# Fitting a minibinder to a response regulator

The binder covers a surface made of helices and neighbouring loops on a response regulator from Paracoccaceae. Exposed hydrophobic side chains lie there beside acidic residues and arginines. The binder is a helical protein of 65 residues. All structures and binding effects described here are computed, and none has been measured.

Target sequence: MTPADPAPPADERPLVLVVEDDLILGMTLVDDLEEAGFAVAGPARSVAEAIRLLAHQRPQAALLDIDLRGETSFPVARALHAQSVPFAFVSGNPPSSLPPEFETAMLLEKPVSPLLLATALEKLMQG

Starting binder sequence: SLMEKVERIARENGLTEEEFDLFAYASLWAAGVDEAADKFLEFFHAASRRDRRKIRRLLREVQAE

Predicted structure:
């Protein structure tokens, strides 16, 4: 499947939550994901914004930057886990280890190509 | 000030009213004005890919100063 394939109808597109505090990168991620056939909730730049989006929408997967301005995204990861929503962490400087509760979480190193993003999300939603 | 910079850049680039709304709320949200988030998301998701690309370019100018 190529990036040029037409997007599925909006009511059939899998919804992905994007949590990223860099606005330009967040806007770019949304465009890339929509091109790949996903609907997007976000970008959310804080834990509070992400939690508010989760209260109103039901994503099928999420992409979480680990470091948000002044906080980590781990509370969002916990909320997603509690709702059985699969997710991947995204980081430009991945930590040597994650908290024990997320030791096996998928971790993508920035920069992440649109193809790698789509492949990772498809894998997450297959599990 | 941020809004003086935003208004100057908008004028220099001939932004339409819709383009200005997205640009202004994106600039406020990026600068930490949390109250801008809901309006930014509304304008962003309603905008065309072309308008989003234009506004991303202008945001880089705001951030570079």
């Amino acid at each position: 499947m190529t990036p040029a394939d037409p997007a599925p109808p909006a009511d059939e597109r899998p919804l992905v939550l994007v949590v990223e505090d860099d606005l330009i990168l967040g806007m770019t991620l949304v465009d890339d994901l929509e091109e790949a056939g996903f609907a997007v909730a976000g970008p959310a730049r804080s834990v509070a914004e992400a939690i508010r989006l989760l209260a109103h929408q039901r994503p099928q997967a999420a992409l979480l930057d680990i470091d948000l301005r002044g906080e980590t995204s781990f509370p969002v990861a916990r909320a997603l886990h509690a709702q059985s929503v699969p997710f991947a962490f995204v980081s430009g400087n991945p930590p040597s280890s994650l908290p024990p509760e997320f030791e096996t979480a998928m971790l993508l190193e920035k920069p992440v190509s649109p193809l790698l993003l789509a492949t990772a999300l498809e894998k997450l939603m297959q599990g | 000030s941020l809004m003086e910079k935003v208004e100057r850049i908008a004028r220099e680039n001939g932004l339409t009213e819709e383009e200005f709304d997205l640009f202004a709320y994106a600039s406020l949200w990026a600068a930490g004005v949390d109250e801008a988030a809901d309006k930014f998301l509304e304008f962003f998701h309603a905008a065309s890919r072309r308008d989003r690309r234009k506004i991303r370019r202008l945001l880089r100018e705001v951030q570079a100063e």

Every edit is made to the binder. Each design is built from, and compared with, the working design, meaning the best one so far.

## 1. What does Arg60→Gln do?

Predicted binding stays about the same. On the binder's fourth helix, arginine and glutamine both rest against target Ile24, so this contact seems not to need a charge. The starting sequence remains the working design.

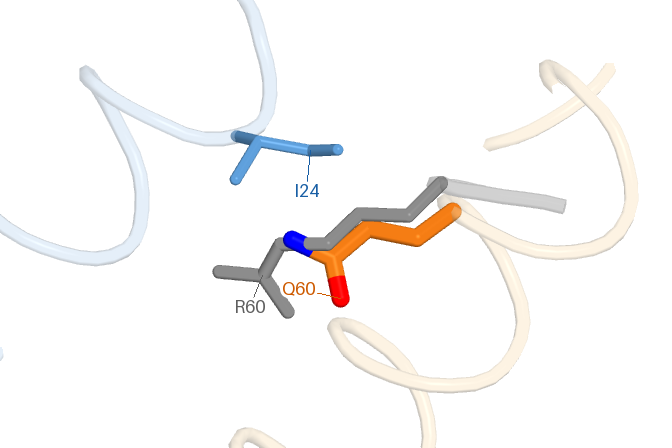
Arg60→Gln beside target Ile24, with the old side chain in gray, the new one in orange and the target in blue. Here and below, any dashes link polar atoms that lie close in one sampled model; the text follows the consensus of the predictions, so the two can differ.

## 2. How do Ala31→Gly and Leu59→Ile fare?

They make little difference to predicted binding and are not kept. Position 31, in the second helix, has no lasting target contact either way. In the fourth helix, Leu59 reaches target Ile24 and Met27, while isoleucine, branched nearer the backbone, reaches only Ile24. That narrower reach appears tolerable.

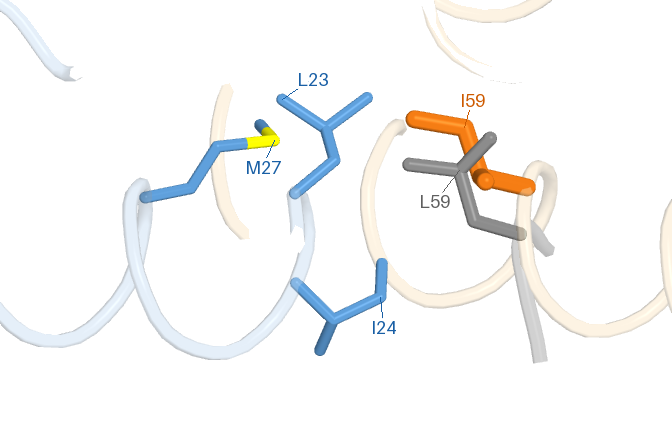
Leu59→Ile with target Leu23, Ile24 and Met27.

## 3. What follows from Ala26→Phe and Asp38→Glu?

The pair is predicted to impair binding severely and is dropped. Ala26, in the second helix, only grazes target Leu23. Phenylalanine lies against target Met27, which binder Leu59 stops touching, perhaps through crowding. In the third helix, Glu38 retains the charge of aspartate but loses its salt bridge to target Arg52. Either edit could be responsible.

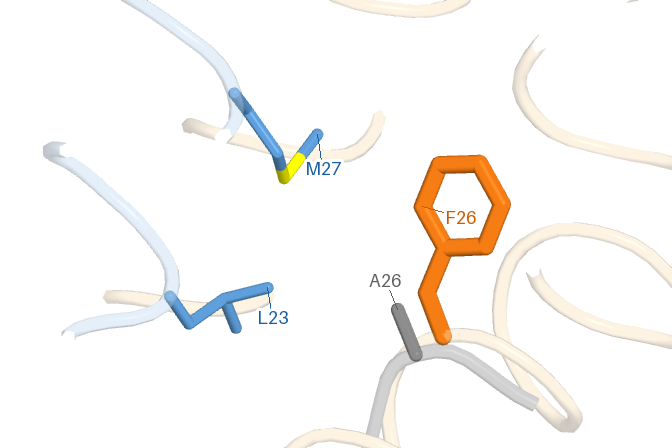
Ala26→Phe with target Leu23 and Met27.

## 4. What happens with Arg56→Ser?

Predicted binding is greatly impaired, so arginine stays. From the fourth helix, Arg56 lies along target Met27 and forms a salt bridge with target Asp31. Serine, short and neutral, merely brushes target Ile24 and Met27. As the only edit, it suggests that this position needs reach, positive charge or both.

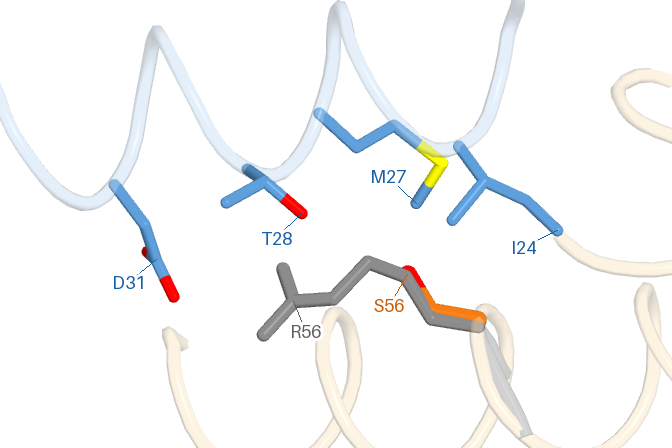
Arg56→Ser among target Ile24, Met27, Thr28 and Asp31.

## 5. What comes of Ala26→Asn with Phe44→Tyr?

These edits are predicted to impair binding sharply and are discarded. Phe44, in the third helix, sits against target Met27, Val30 and Pro43, and Ala26 is near target Leu23. Both edits bring polar groups toward hydrophobic surface, which may be costly. The variant cannot be placed reliably on the target, however, so this is conjecture.

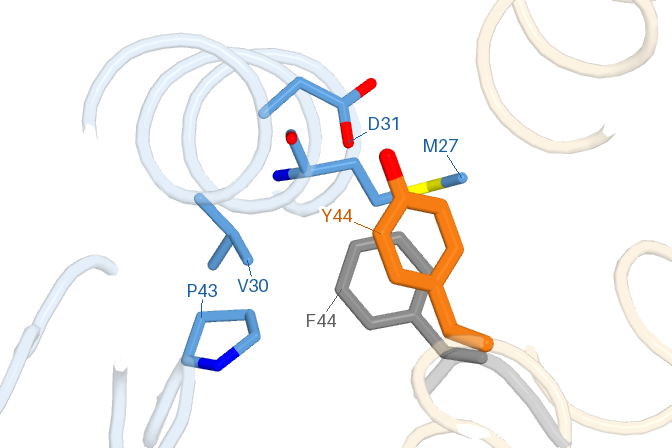
Phe44→Tyr laid onto the earlier design's pose, with target Met27, Val30, Asp31 and Pro43.

## 6. What does Gln63→Leu change?

It is predicted to improve binding, and Leu63 enters the working design. Near the end of the fourth helix, glutamine hardly reaches target Ile24, whereas leucine settles against it, plausibly a better hydrophobic match. Elsewhere, binder Arg56 gains a hydrogen bond to target Thr28, while binder Trp29 and Leu59 lose touch with target Pro43 and Met27, respectively.

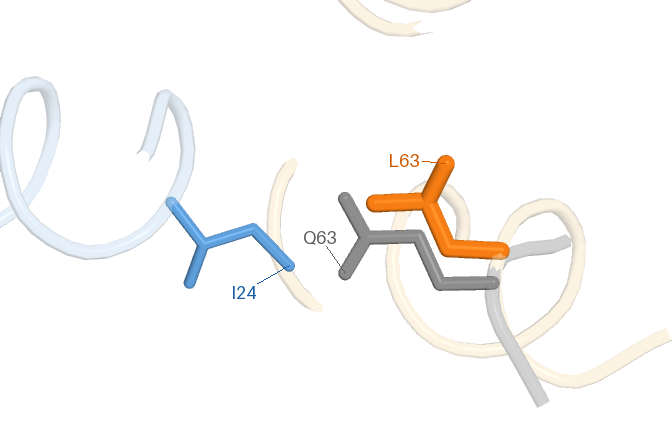
Gln63→Leu beside target Ile24.

## 7. How do Leu41→Val and Arg49→Tyr affect binding?

The prediction is that they impair it, and neither is kept. In the third helix, Leu41 leans on target Gly42, which the shorter valine only skims. In the fourth, Arg49 touches target Glu34 and Glu35 and hydrogen-bonds to the Glu34 backbone. Tyrosine touches target Asp31 and Glu34 and also hydrogen-bonds to Glu34, but offers these acids no positive charge. Lost reach and lost charge may both contribute.

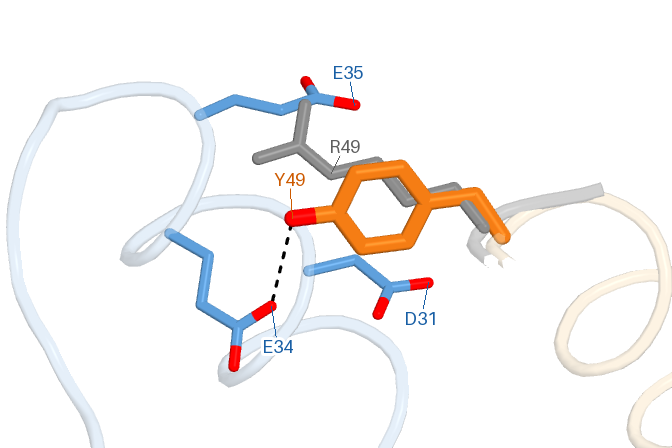
Arg49→Tyr with target Asp31, Glu34 and Glu35.

## 8. What about Lys5→Arg and Leu59→Met?

Predicted binding improves, and both edits join the working design. Position 5, in the first helix, has no stable contact before or after. Leu59 by now touches target Leu23 and Ile24, while methionine touches just Leu23. Binder Ala26 gains contact with target Leu23, and binder Trp29 with target Asp21 and Asp22, though other contacts disappear. Flexible methionine may let the helices settle differently, but the contacts give no clear explanation.

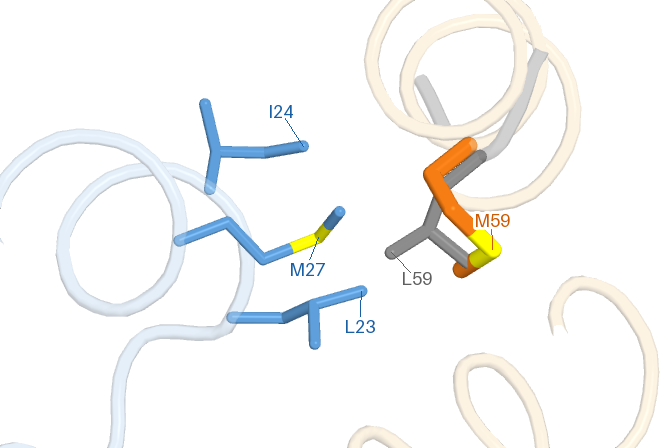
Leu59→Met with target Leu23, Ile24 and Met27.

## 9. What do Gly32→Ala and Arg52→Ile do?

They are expected to impair binding heavily, so the working design stands. Binder Arg52, in the fourth helix, forms salt bridges with target Asp31 and Glu34, which isoleucine cannot do. Gly32 sits in a loop at the fringe of target Arg45 and Arg69, where alanine might restrict the backbone. No dependable pose emerges to test either idea.

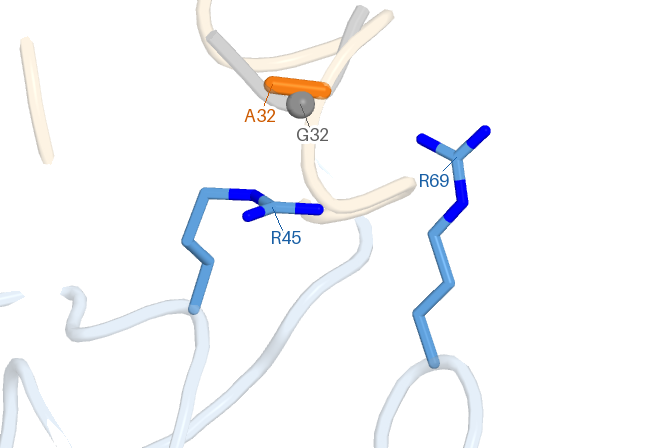
Gly32→Ala laid onto the earlier design's pose, with target Arg45 and Arg69.

## 10. Where do Phe40→Ile and Arg56→His lead?

Binding is predicted to be much impaired, and both are set aside. Phe40, in the third helix, spans target Leu23 and Pro43; isoleucine retains only Leu23. His56 touches target Met27 and hydrogen-bonds to target Thr28, but lacks the salt bridge to Asp31. The binder shifts, and new salt bridges to target Arg45 and Arg69 apparently fail to compensate. This echoes Arg56→Ser, although Ile40 may share the blame.

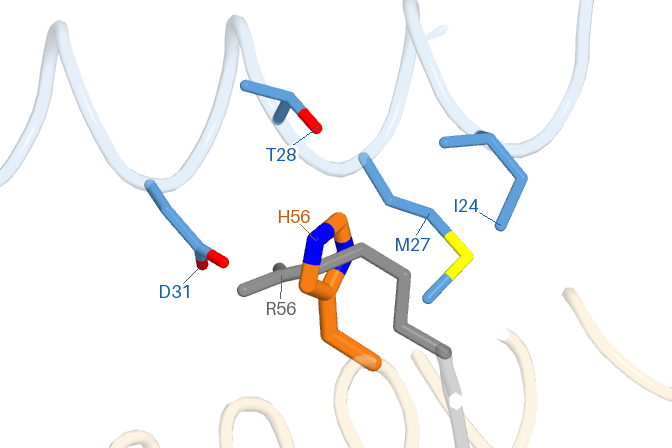
Arg56→His among target Ile24, Met27, Thr28 and Asp31.

## 11. What results from Trp29→Tyr and Ala37→Phe?

Together they are predicted to improve binding, and both pass into the working design. In the second helix, Tyr29 gives up tryptophan's contacts with target Asp21, Asp22 and Pro43. It keeps those with target Leu23 and Arg45, and adds hydrogen bonds to target Glu49 and the Arg45 backbone.

In the third helix, Ala37 touches only target Glu49, while phenylalanine extends to target Ala44, Arg52 and Leu53 too. A well-placed hydroxyl and a ring covering more surface could both help, but their shares cannot be separated.

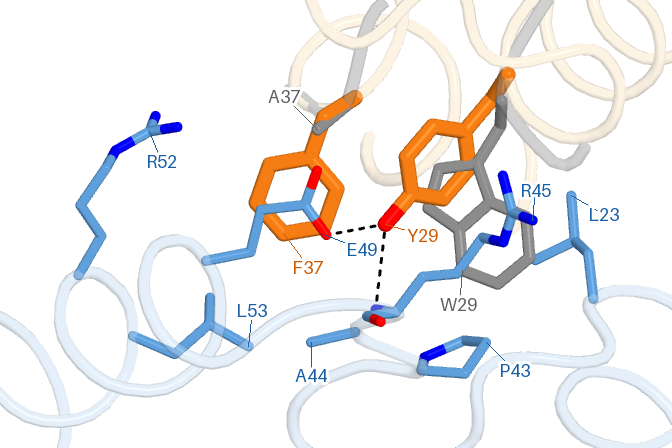
Trp29→Tyr and Ala37→Phe with target Leu23, Pro43, Ala44, Arg45, Glu49, Arg52 and Leu53.

## 12. How does Leu41→Val fare alongside Arg52→Met?

This design impairs predicted binding and is not carried forward. Valine loses leucine's hold on target Gly42. Methionine still lies against target Asp31 but, being neutral, forfeits the salt bridges to Asp31 and Glu34. Either loss could account for the result.

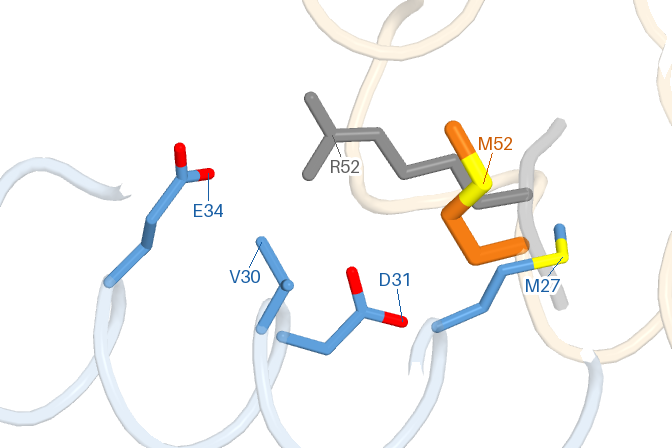
Binder Arg52→Met with target Met27, Val30, Asp31 and Glu34.

## 13. What is the effect of Arg60→Ile?

No appreciable change in binding is predicted, and Arg60 remains. Isoleucine loses arginine's contact with target Ile24. Taken with the glutamine variant, this suggests that position 60 contributes little.

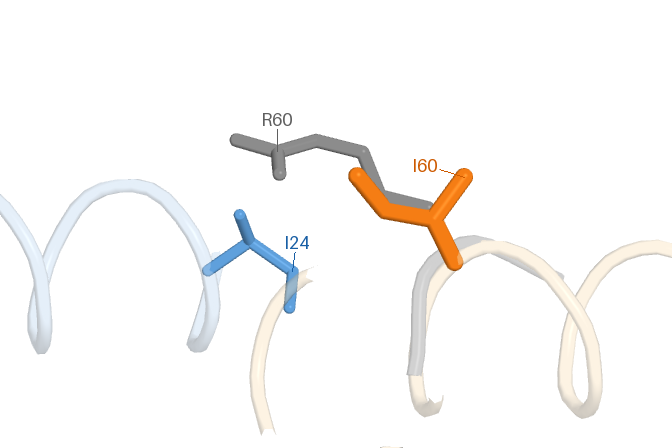
Arg60→Ile with target Ile24.

## 14. What happens with His45→Phe?

Predicted binding holds level, and the working design keeps histidine. His45, in the third helix, hydrogen-bonds to the backbone of target Gly42. Phenylalanine instead nestles against target Val30, Val40 and Gly42, while binder Phe44 loses contact with target Pro43. The added hydrophobic contact may roughly offset these losses.

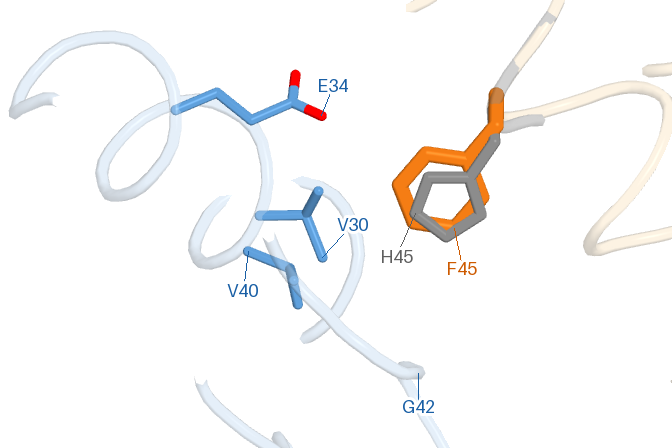
His45→Phe with target Val30, Glu34, Val40 and Gly42.

## 15. What comes of Asp38→Pro and Asp51→Ser?

They leave predicted binding essentially unchanged and are not adopted. Position 51, in the fourth helix, makes no lasting contact in either form. Pro38 only grazes target Arg52, where aspartate forms a salt bridge. That bridge may be dispensable, or offset by a new one between binder Arg49 and target Asp31.

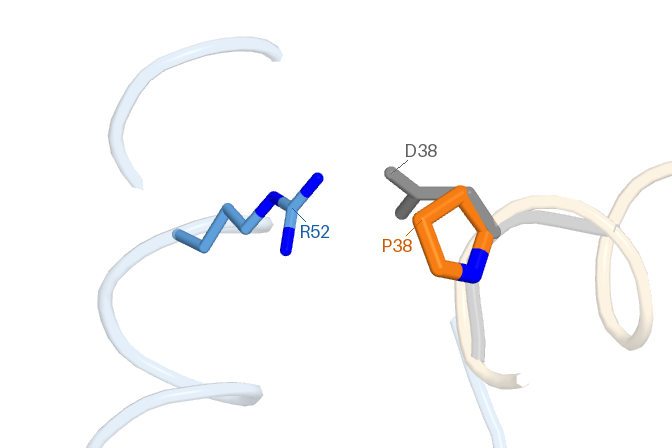
Asp38→Pro beside target Arg52.

## 16. What do Ala30→Gly and Arg52→Trp change?

They are predicted to impair binding drastically, and neither is retained. Ala30, in the second helix, touches target Leu23, and its backbone hydrogen-bonds to target Arg45. Glycine removes its methyl group and may loosen the helix, while tryptophan puts neutral bulk opposite target Asp31 and Glu34. Without a trustworthy pose, these explanations remain tentative.

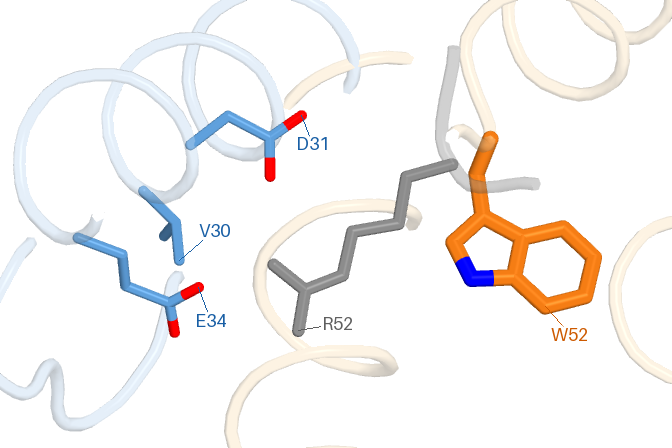
Binder Arg52→Trp laid onto the earlier design's pose, with target Val30, Asp31 and Glu34.

## 17. How do Lys39→Glu and Phe43→Leu fare?

Binding is computed to be much the same, so the working design stands. Neither third-helix position engages the target steadily before or after, which probably explains why a reversed charge and a lost ring are tolerated.

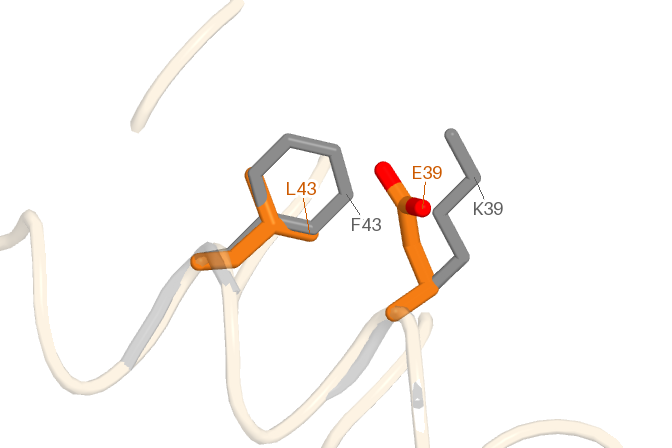
Lys39→Glu and Phe43→Leu, with no target residue close enough to be drawn.

## Which design comes out best?

Design 11 does, carrying Lys5→Arg, Trp29→Tyr, Ala37→Phe, Leu59→Met and Gln63→Leu. These edits are predicted to improve binding greatly over the start, and the interface is modelled with confidence.

Final binder sequence: SLMERVERIARENGLTEEEFDLFAYASLYAAGVDEAFDKFLEFFHAASRRDRRKIRRLMREVLAE

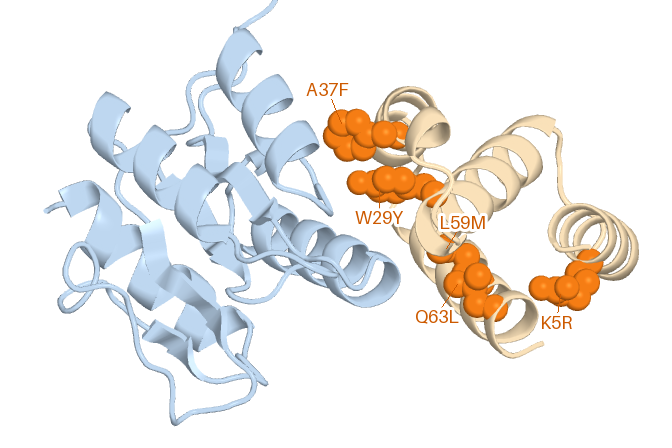
The whole final complex, with the target in pale blue, the binder in pale orange and the side chains that differ from the start as orange spheres.

## What does this target want from a binder?

The predictions favor long, positive side chains facing target Asp31, Glu34 and Glu35. The evidence is clearest for binder Arg56. Designs replacing binder Arg52 or Arg49 also fare worse, though each carries another edit.

They also favor hydrophobic cover for target Leu23, Ile24, Met27, Val30 and Pro43, supplied by binder Ala30, Phe40, Phe44 and Met59, with Leu41 against target Gly42. Binder Leu63 helps as a single edit, although its contact with target Ile24 is not among the final design's steady ones. Around target Arg45 and Glu49, the preferred pairing is a hydrogen-bonding tyrosine at binder position 29 with phenylalanine at 37.

Binder positions 31, 39, 43, 45, 51 and 60 tolerate the substitutions tried. The predictions argue against stripping positive charge from the face opposite the acidic patch. Less certainly, since the edits come in pairs, they also argue against shortening binder residues 30, 40 or 41, enlarging 26 or 32, and adding a hydroxyl to Phe44.